The target is D-ribose pyranase.

Target sequence: MRTTGILHAQLALHIARLRHTDTFVVGDAGLPVPPGVPEVDLAVGFGIPRFAEVLDLILSEVAIEGAVRAVEAEGQDAGRWLAARFPDAEAVPHEELKSLTASARFIVRTGEASPYANVLLRAGVPF

Starting binder sequence: DENLRLKRFQPTLRPFRDPKRGRRIRRYQATFWDERTGRIAYFVYFNYELEEPFTRYLPEGEKHRISEEEFEEMIRRHGGRFAEEVLEELRRR

Here is the predicted structure of the unmutated complex.
Amino acid sequence: MRTTGILHAQLALHIARLRHTDTFVVGDAGLPVPPGVPEVDLAVGFGIPRFAEVLDLILSEVAIEGAVRAVEAEGQDAGRWLAARFPDAEAVPHEELKSLTASARFIVRTGEASPYANVLLRAGVPF
Amino acid sequence: DENLRLKRFQPTLRPFRDPKRGRRIRRYQATFWDERTGRIAYFVYFNYELEEPFTRYLPEGEKHRISEEEFEEMIRRHGGRFAEEVLEELRRR
């Protein structure tokens, strides 16, 4: 069995398929998934798994060149978590963020219950 | 901290809305892992073009301004094989 990295088969598959400029989402328990966008549903329960835990695991394996977050996350725990990881992320209204997720290659569902714990990411290159 | 290790050093992101902005306004990210816990200890961002060029974040979001000298010490202490690359990039400004 693997000793490190992503153990979840579907998550690992979607991550491995990412190419330069592809986009994907890591989201909280409540983020809607647009029709036609694959969902990797990791939510076991509220707070399980946490948004930051899932995000950091993904970031350990993916080069990221762009990020978008909800402006409503400012002043919230999620806003602070996202600022630490993406201080230059674009902030847009949550409704705009939701419409942008329609073009994502996939959405990763966490059990996170903190409001606005969602980020749209663009894959970069490691070189 | 003897268990900290620099694991990633890379340019940060451009905003989605202006993907044509040059890399010269992008920050660089240095990510430090705590090898004992396997978790991120903190992120350090720098870009000399910014008014506050060096900032350290805890994973929970608390941030602190740090000096260039403090960052260089962190890189020398924890940078391992990346130390020369990071210090060279700091000089290329």

All structures and binding changes described here are computational predictions, not experimental observations.

## Trial 1

Per the model, binding after Leu13Asn/Phe43Arg/Glu60Asp moves sharply downward relative to the starting binder, which remains the reference, the best design so far. In that binder, Leu13 rests against target Ile64 and Glu65, Phe43 lies on target Ala84 and Arg85, and Glu60 only grazes the surface. The variant cannot be placed reliably, but removing two hydrophobic side chains and adding positive charge near target Arg85 are plausible costs.

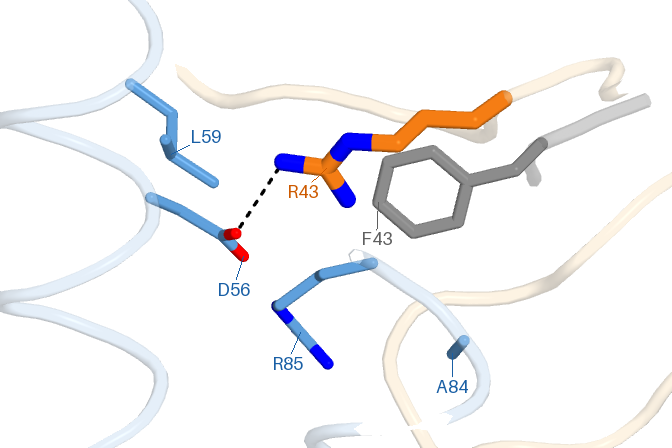
Phe43Arg near target Asp56, Ala84 and Arg85, with the old side chain gray, the new one orange and target residues blue. Dashes in these pictures mark polar contacts in a single prediction; some don't hold up in repeat predictions, and the text doesn't count them.

## Trial 2

For binding to the target, Leu13Asn/Arg17Lys/Phe43Trp is predicted to be detrimental. Binder Arg17 forms salt bridges with target Glu90 and Glu96; the variant's contacts are uncertain. Lysine keeps the charge and tryptophan keeps an aromatic ring, which may explain why the loss is milder than in trial 1.

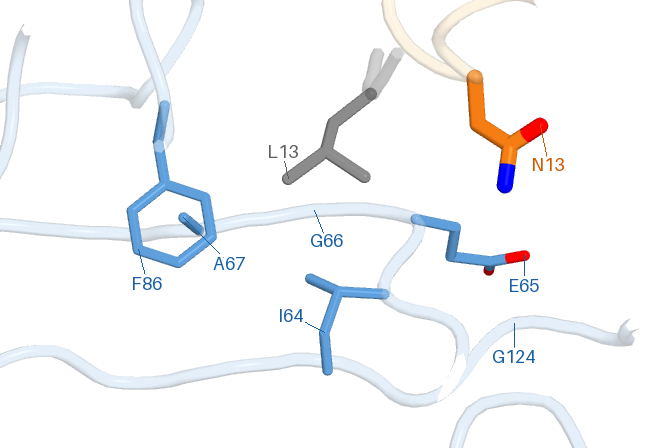
Leu13Asn beside target Ile64, Glu65 and Gly66.

## Trial 3

Carrying Thr12Leu/Phe16Trp/Thr31Ile, the binder forms a modelled interaction much stronger than that of the reference. Like phenylalanine, binder Trp16 covers target strand residues Gly66, Ala67, Val68 and Arg122, but its backbone hydrogen bond shifts from target Glu90 to Arg122. Binder Leu12 trades threonine's hydrogen bond to target Asp88 for glancing contacts, while position 31 has no lasting contact before or after.

The larger ring may suit the space over glycine, though no mutation is tested alone. This variant becomes the reference.

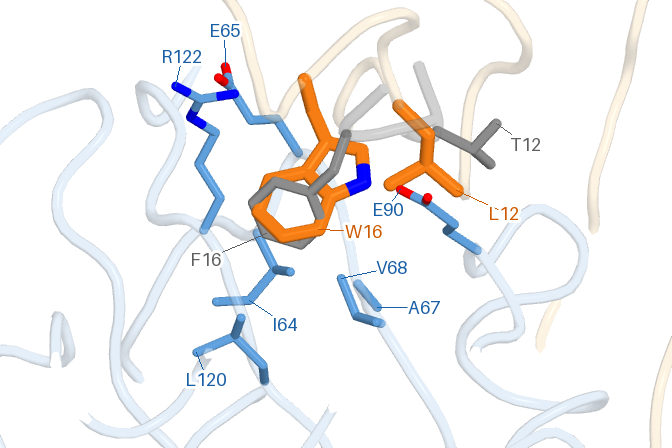
Phe16Trp and Thr12Leu with target Glu65, Ala67, Val68, Glu90 and Arg122.

## Trial 4

Predicted binding after Arg14Ala/Arg17Asn/Glu60Asp is improved. Binder Asn17 replaces salt bridges to target Glu90 and Glu96 with a hydrogen bond to Glu90, which binder Trp16 now also touches. On the binder, Ala14 loses a faint contact with target Asp88, and Asp60 stays peripheral. A shorter residue 17 may let the tryptophan settle more fully. All three mutations join the reference.

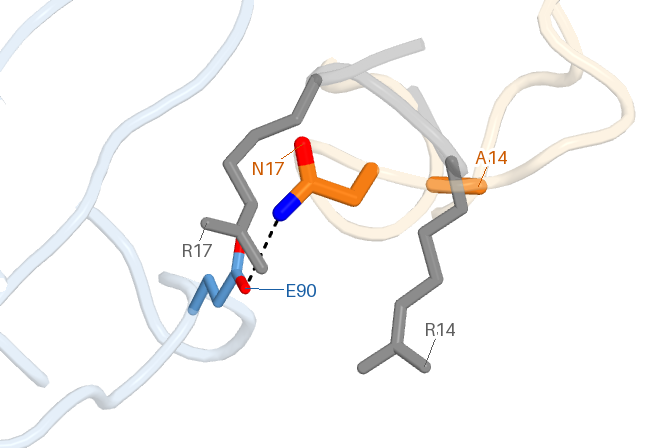
Arg17Asn and Arg14Ala with target Glu90, the old binder overlaid on the new pose.

## Trial 5

From what the model says, Leu12Met/Arg27Gln/Asp60Ala diminishes binding greatly. Binder Gln27 hydrogen-bonds to target Asp88 but loses arginine's salt bridge there and its packing against Pro87 and Asp88. Binder residue 12 leaves target Glu65, and binder Lys7 and Arg26 lose packing too. With position 60 still marginal, these losses probably outweigh a new hydrogen bond from binder Arg8 to the backbone of target Val62.

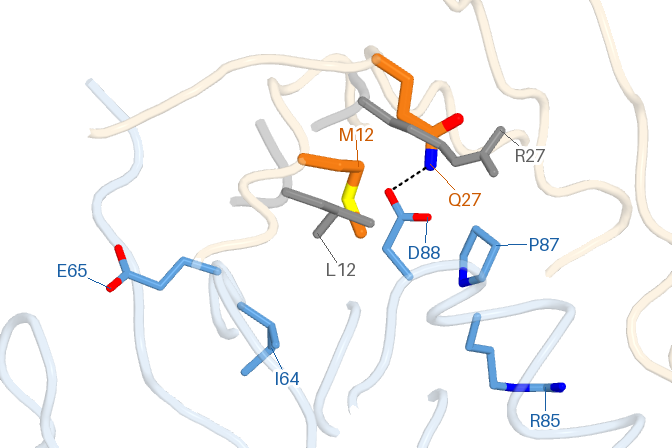
Leu12Met and Arg27Gln with target Glu65, Arg85, Pro87 and Asp88.

## Trial 6

Per the model, binding after Gln10Arg/Leu13Asp/Phe43Arg falls far below the reference. The binder's first strand loses its hydrogen bonds from Gln10 to the backbone of target Ile64 and between the backbones of Leu13 and target Glu65. That glutamate may repel the new aspartate. Binder Arg43 gains a salt bridge to target Asp56 but sits near the like charge of target Arg85. Binder Lys7, Leu12 and Trp16 also lose contacts.

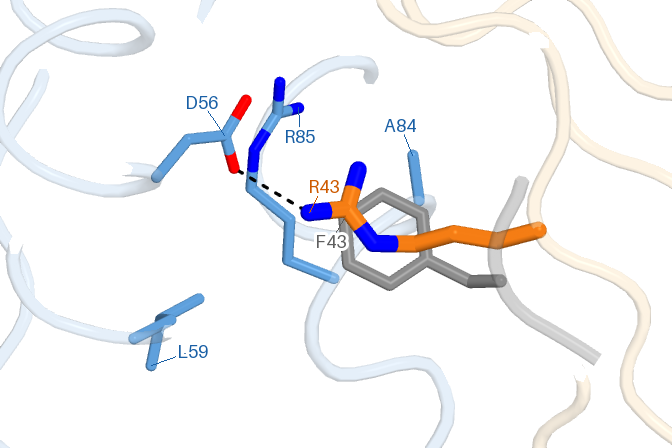
Phe43Arg among target Asp56, Leu59, Ala84 and Arg85.

## Trial 7

For binding to the target, Arg39Ala/Phe43Asn is predicted to be highly detrimental. The mutations remove a salt bridge to target Glu53 and the ring covering target Ala84 and Arg85. Either loss could matter, and no dependable complex emerges to distinguish them.

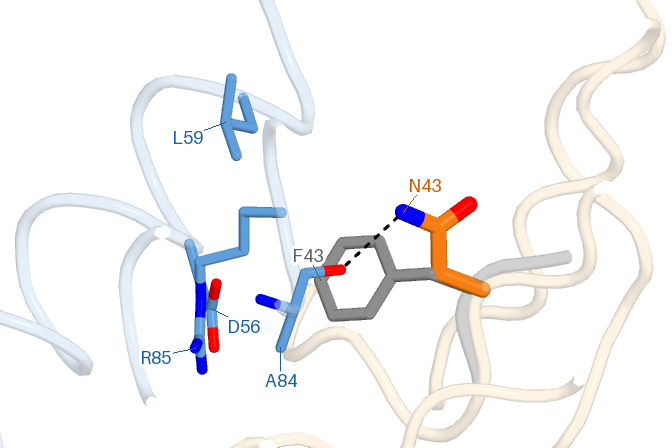
Phe43Asn near target Asp56, Ala84 and Arg85.

## Trial 8

Carrying Ile40Glu/Asp60Glu, the binder is expected to hold the target far more weakly than the reference does. Binder Ile40 lies against target Asp56, where glutamate would bring negative charges together. Since earlier references accommodate Glu60, position 40 is the likelier cause, although the new geometry is uncertain.

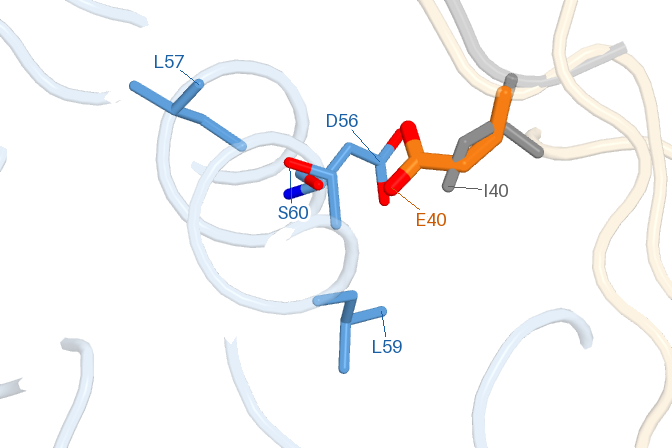
Ile40Glu near target Asp56 and Ser60, with the variant overlaid on the reference pose.

## Trial 9

Computed binding after Arg21Tyr/Phe43Ser is greatly reduced, with no reliable placement of the binder. Its Arg21 has no persistent target contact, so suspicion falls on position 43, where a small, polar serine would offer little packing against the target helix.

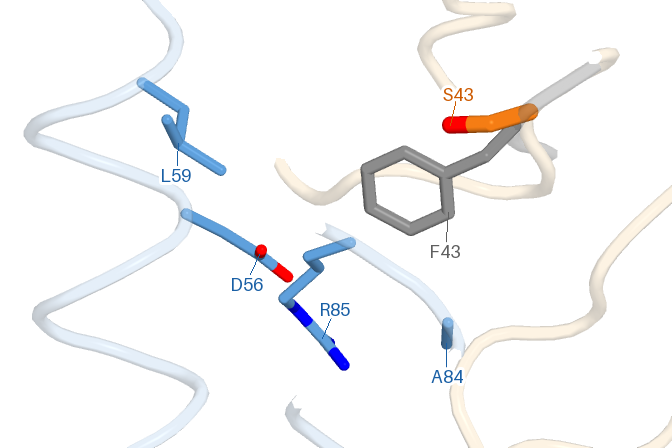
Phe43Ser beside target Leu59, Ala84 and Arg85.

## Trial 10

From what the model says, Trp16Glu/Tyr45Gln/Asp60Gln severely weakens binding. In the reference, binder Trp16 spans a broad target patch including Thr23, Val68, Glu90 and Leu120. Binder Tyr45 hydrogen-bonds to the backbone of target Ala84 and Arg85 while resting against Ala84 and Pro87. The new contacts are unresolved, but flexible polar chains probably replace these rings poorly.

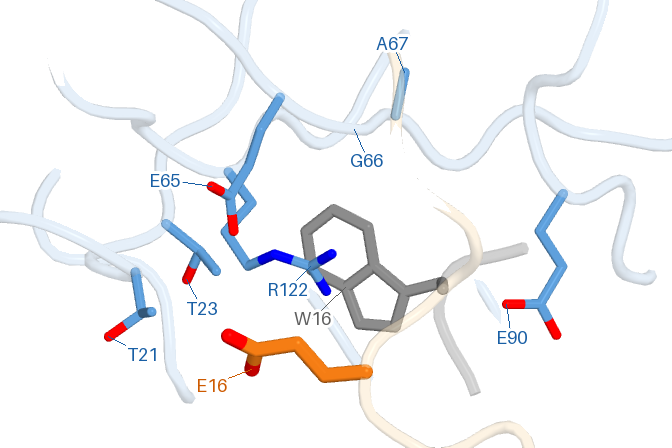
Trp16Glu near target Thr23, Gly66, Glu90 and Arg122, overlaid on the reference pose.

## Trial 11

Modelled binding after Arg21Asp/Tyr57Leu/Gly61Glu moves steeply downward from the reference. Binder Tyr57 covers target Ala83, Ala84 and Pro87, and binder Gly61 skims target Arg80 and Ala84. Leucine may cover less and glutamate may crowd the helix, though there is no trustworthy structure to check this against.

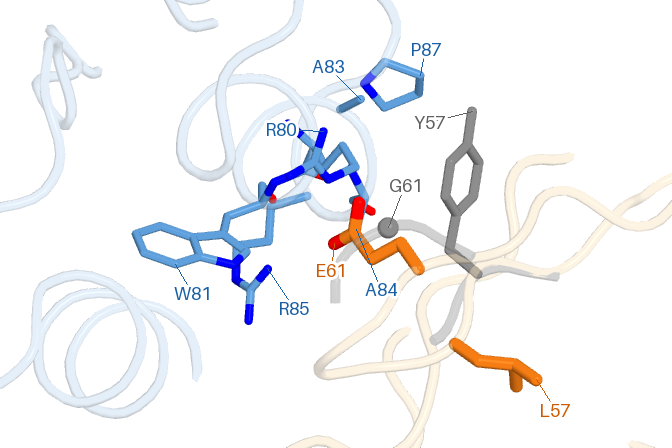
Tyr57Leu and Gly61Glu near target Arg80, Ala83, Ala84 and Pro87, overlaid on the reference pose.

## Trial 12

For predicted binding, Arg27Glu/Ile40Lys/Tyr45Val is strongly detrimental. The variant's position is uncertain, but binder Glu27 would face target Asp88 with a like charge, and valine cannot supply tyrosine's side-chain hydrogen bonds. Any attraction between binder Lys40 and target Asp56 appears insufficient to compensate.

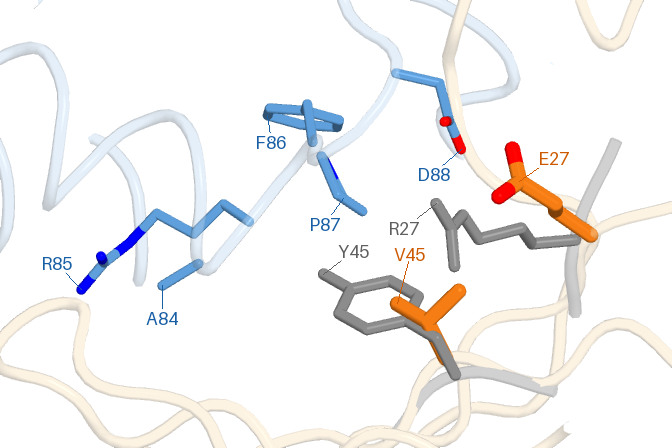
Tyr45Val and Arg27Glu near target Ala84, Pro87 and Asp88, overlaid on the reference pose.

## Trial 13

Carrying Leu13Asn/Trp16Asn/Phe43Gln, the binder forms a computed interaction far weaker than that of the reference. Amides replace hydrophobic side chains facing both the target's strands and its helix. Losing packing in both regions may explain why no convincing bound arrangement appears.

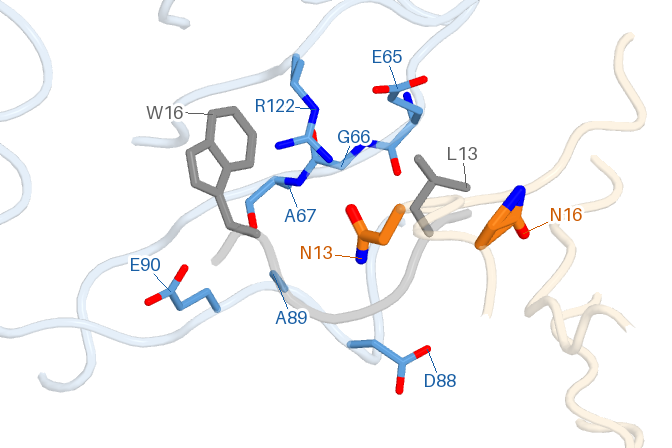
Trp16Asn and Leu13Asn near target Glu65, Gly66 and Arg122, overlaid on the reference pose.

## Trial 14

Predicted binding after Arg8Lys/Leu13Tyr is improved. Binder Lys8 keeps a hydrogen bond to the backbone of target Leu59 and switches its other backbone partner from Ser60 to Val62, while binder Lys7 leaves target Ser60. Binder Tyr13 preserves leucine's backbone pairing and packing with target Glu65. These small shifts do not clearly explain the gain. Both mutations enter the reference.

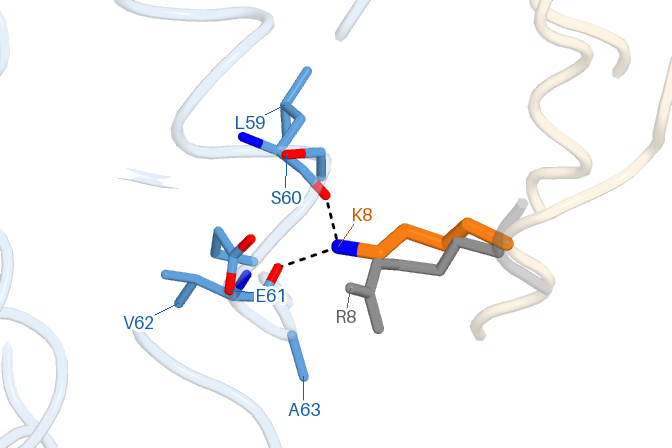
Arg8Lys beside target Leu59, Ser60 and Val62.

## Trial 15

From what the model says, Tyr13Glu/Phe43Lys/Tyr57Trp diminishes binding sharply. In the reference arrangement, binder Glu13 would meet target Glu65 and binder Lys43 would meet target Arg85, both like-charge pairs. With those possible repulsions and no reliable complex, the effect of binder Trp57 cannot be judged.

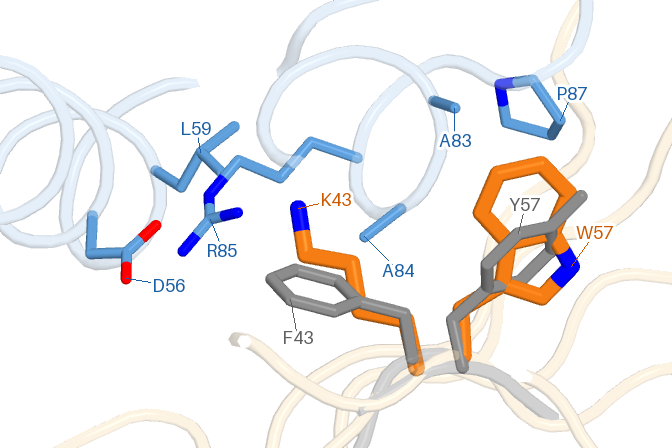
Phe43Lys and Tyr57Trp near target Ala83, Ala84 and Arg85, overlaid on the reference pose.

## Trial 16

Per the model, binding after Arg26Tyr/Gln29Leu/Phe43Ser drops far below the reference. Binder Arg26 forms a salt bridge with target Asp88, and binder Gln29 hydrogen-bonds to the backbone of target Arg85. The new contacts are unknown, but neither replacement offers the same chemistry, which probably compounds the loss of the ring at position 43.

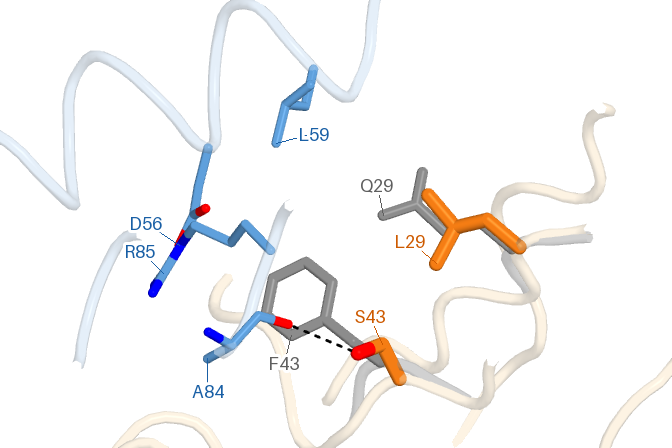
Phe43Ser and Gln29Leu near target Asp56, Ala84 and Arg85.

## The resulting design

The best design comes from trial 14 and is predicted to bind far better than the start. It carries Arg8Lys/Thr12Leu/Leu13Tyr/Arg14Ala/Phe16Trp/Arg17Asn/Thr31Ile/Glu60Asp.

Final binder sequence: DENLRLKKFQPLYAPWNDPKRGRRIRRYQAIFWDERTGRIAYFVYFNYELEEPFTRYLPDGEKHRISEEEFEEMIRRHGGRFAEEVLEELRRR

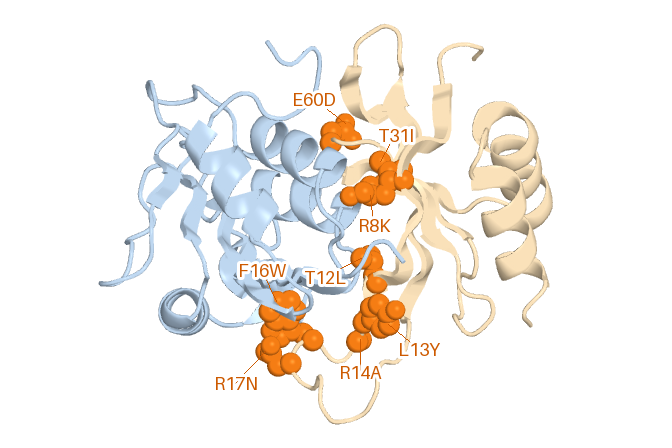
The final complex, with the target pale blue, the binder pale orange and side chains that differ from the start as orange spheres.

Because mutations always come in groups, preferences at single positions are inferences. Along the target's strands, the predictions favor tryptophan at binder position 16, over target Gly66 to Val68 and Arg122. They also favor leucine at binder position 12 and a bulky, uncharged residue such as tyrosine at 13, both against target Glu65, with binder Lys8 and Gln10 hydrogen-bonding to the nearby target backbone.

Around target Ala83 to Pro87, the predictions favor keeping the binder's aromatic Phe43, Tyr45 and Tyr57, supported by Gln29. Binder position 40 appears best left hydrophobic, with arginines at 26 and 27 facing target Asp88 and at 39 facing target Glu53. Not every salt bridge is needed, as the replacement of binder Arg17 suggests. What the predictions consistently disfavor is exchanging the interface's hydrophobic and aromatic side chains for small polar or charged ones, especially beside a like charge on target Asp56, Glu65 or Arg85.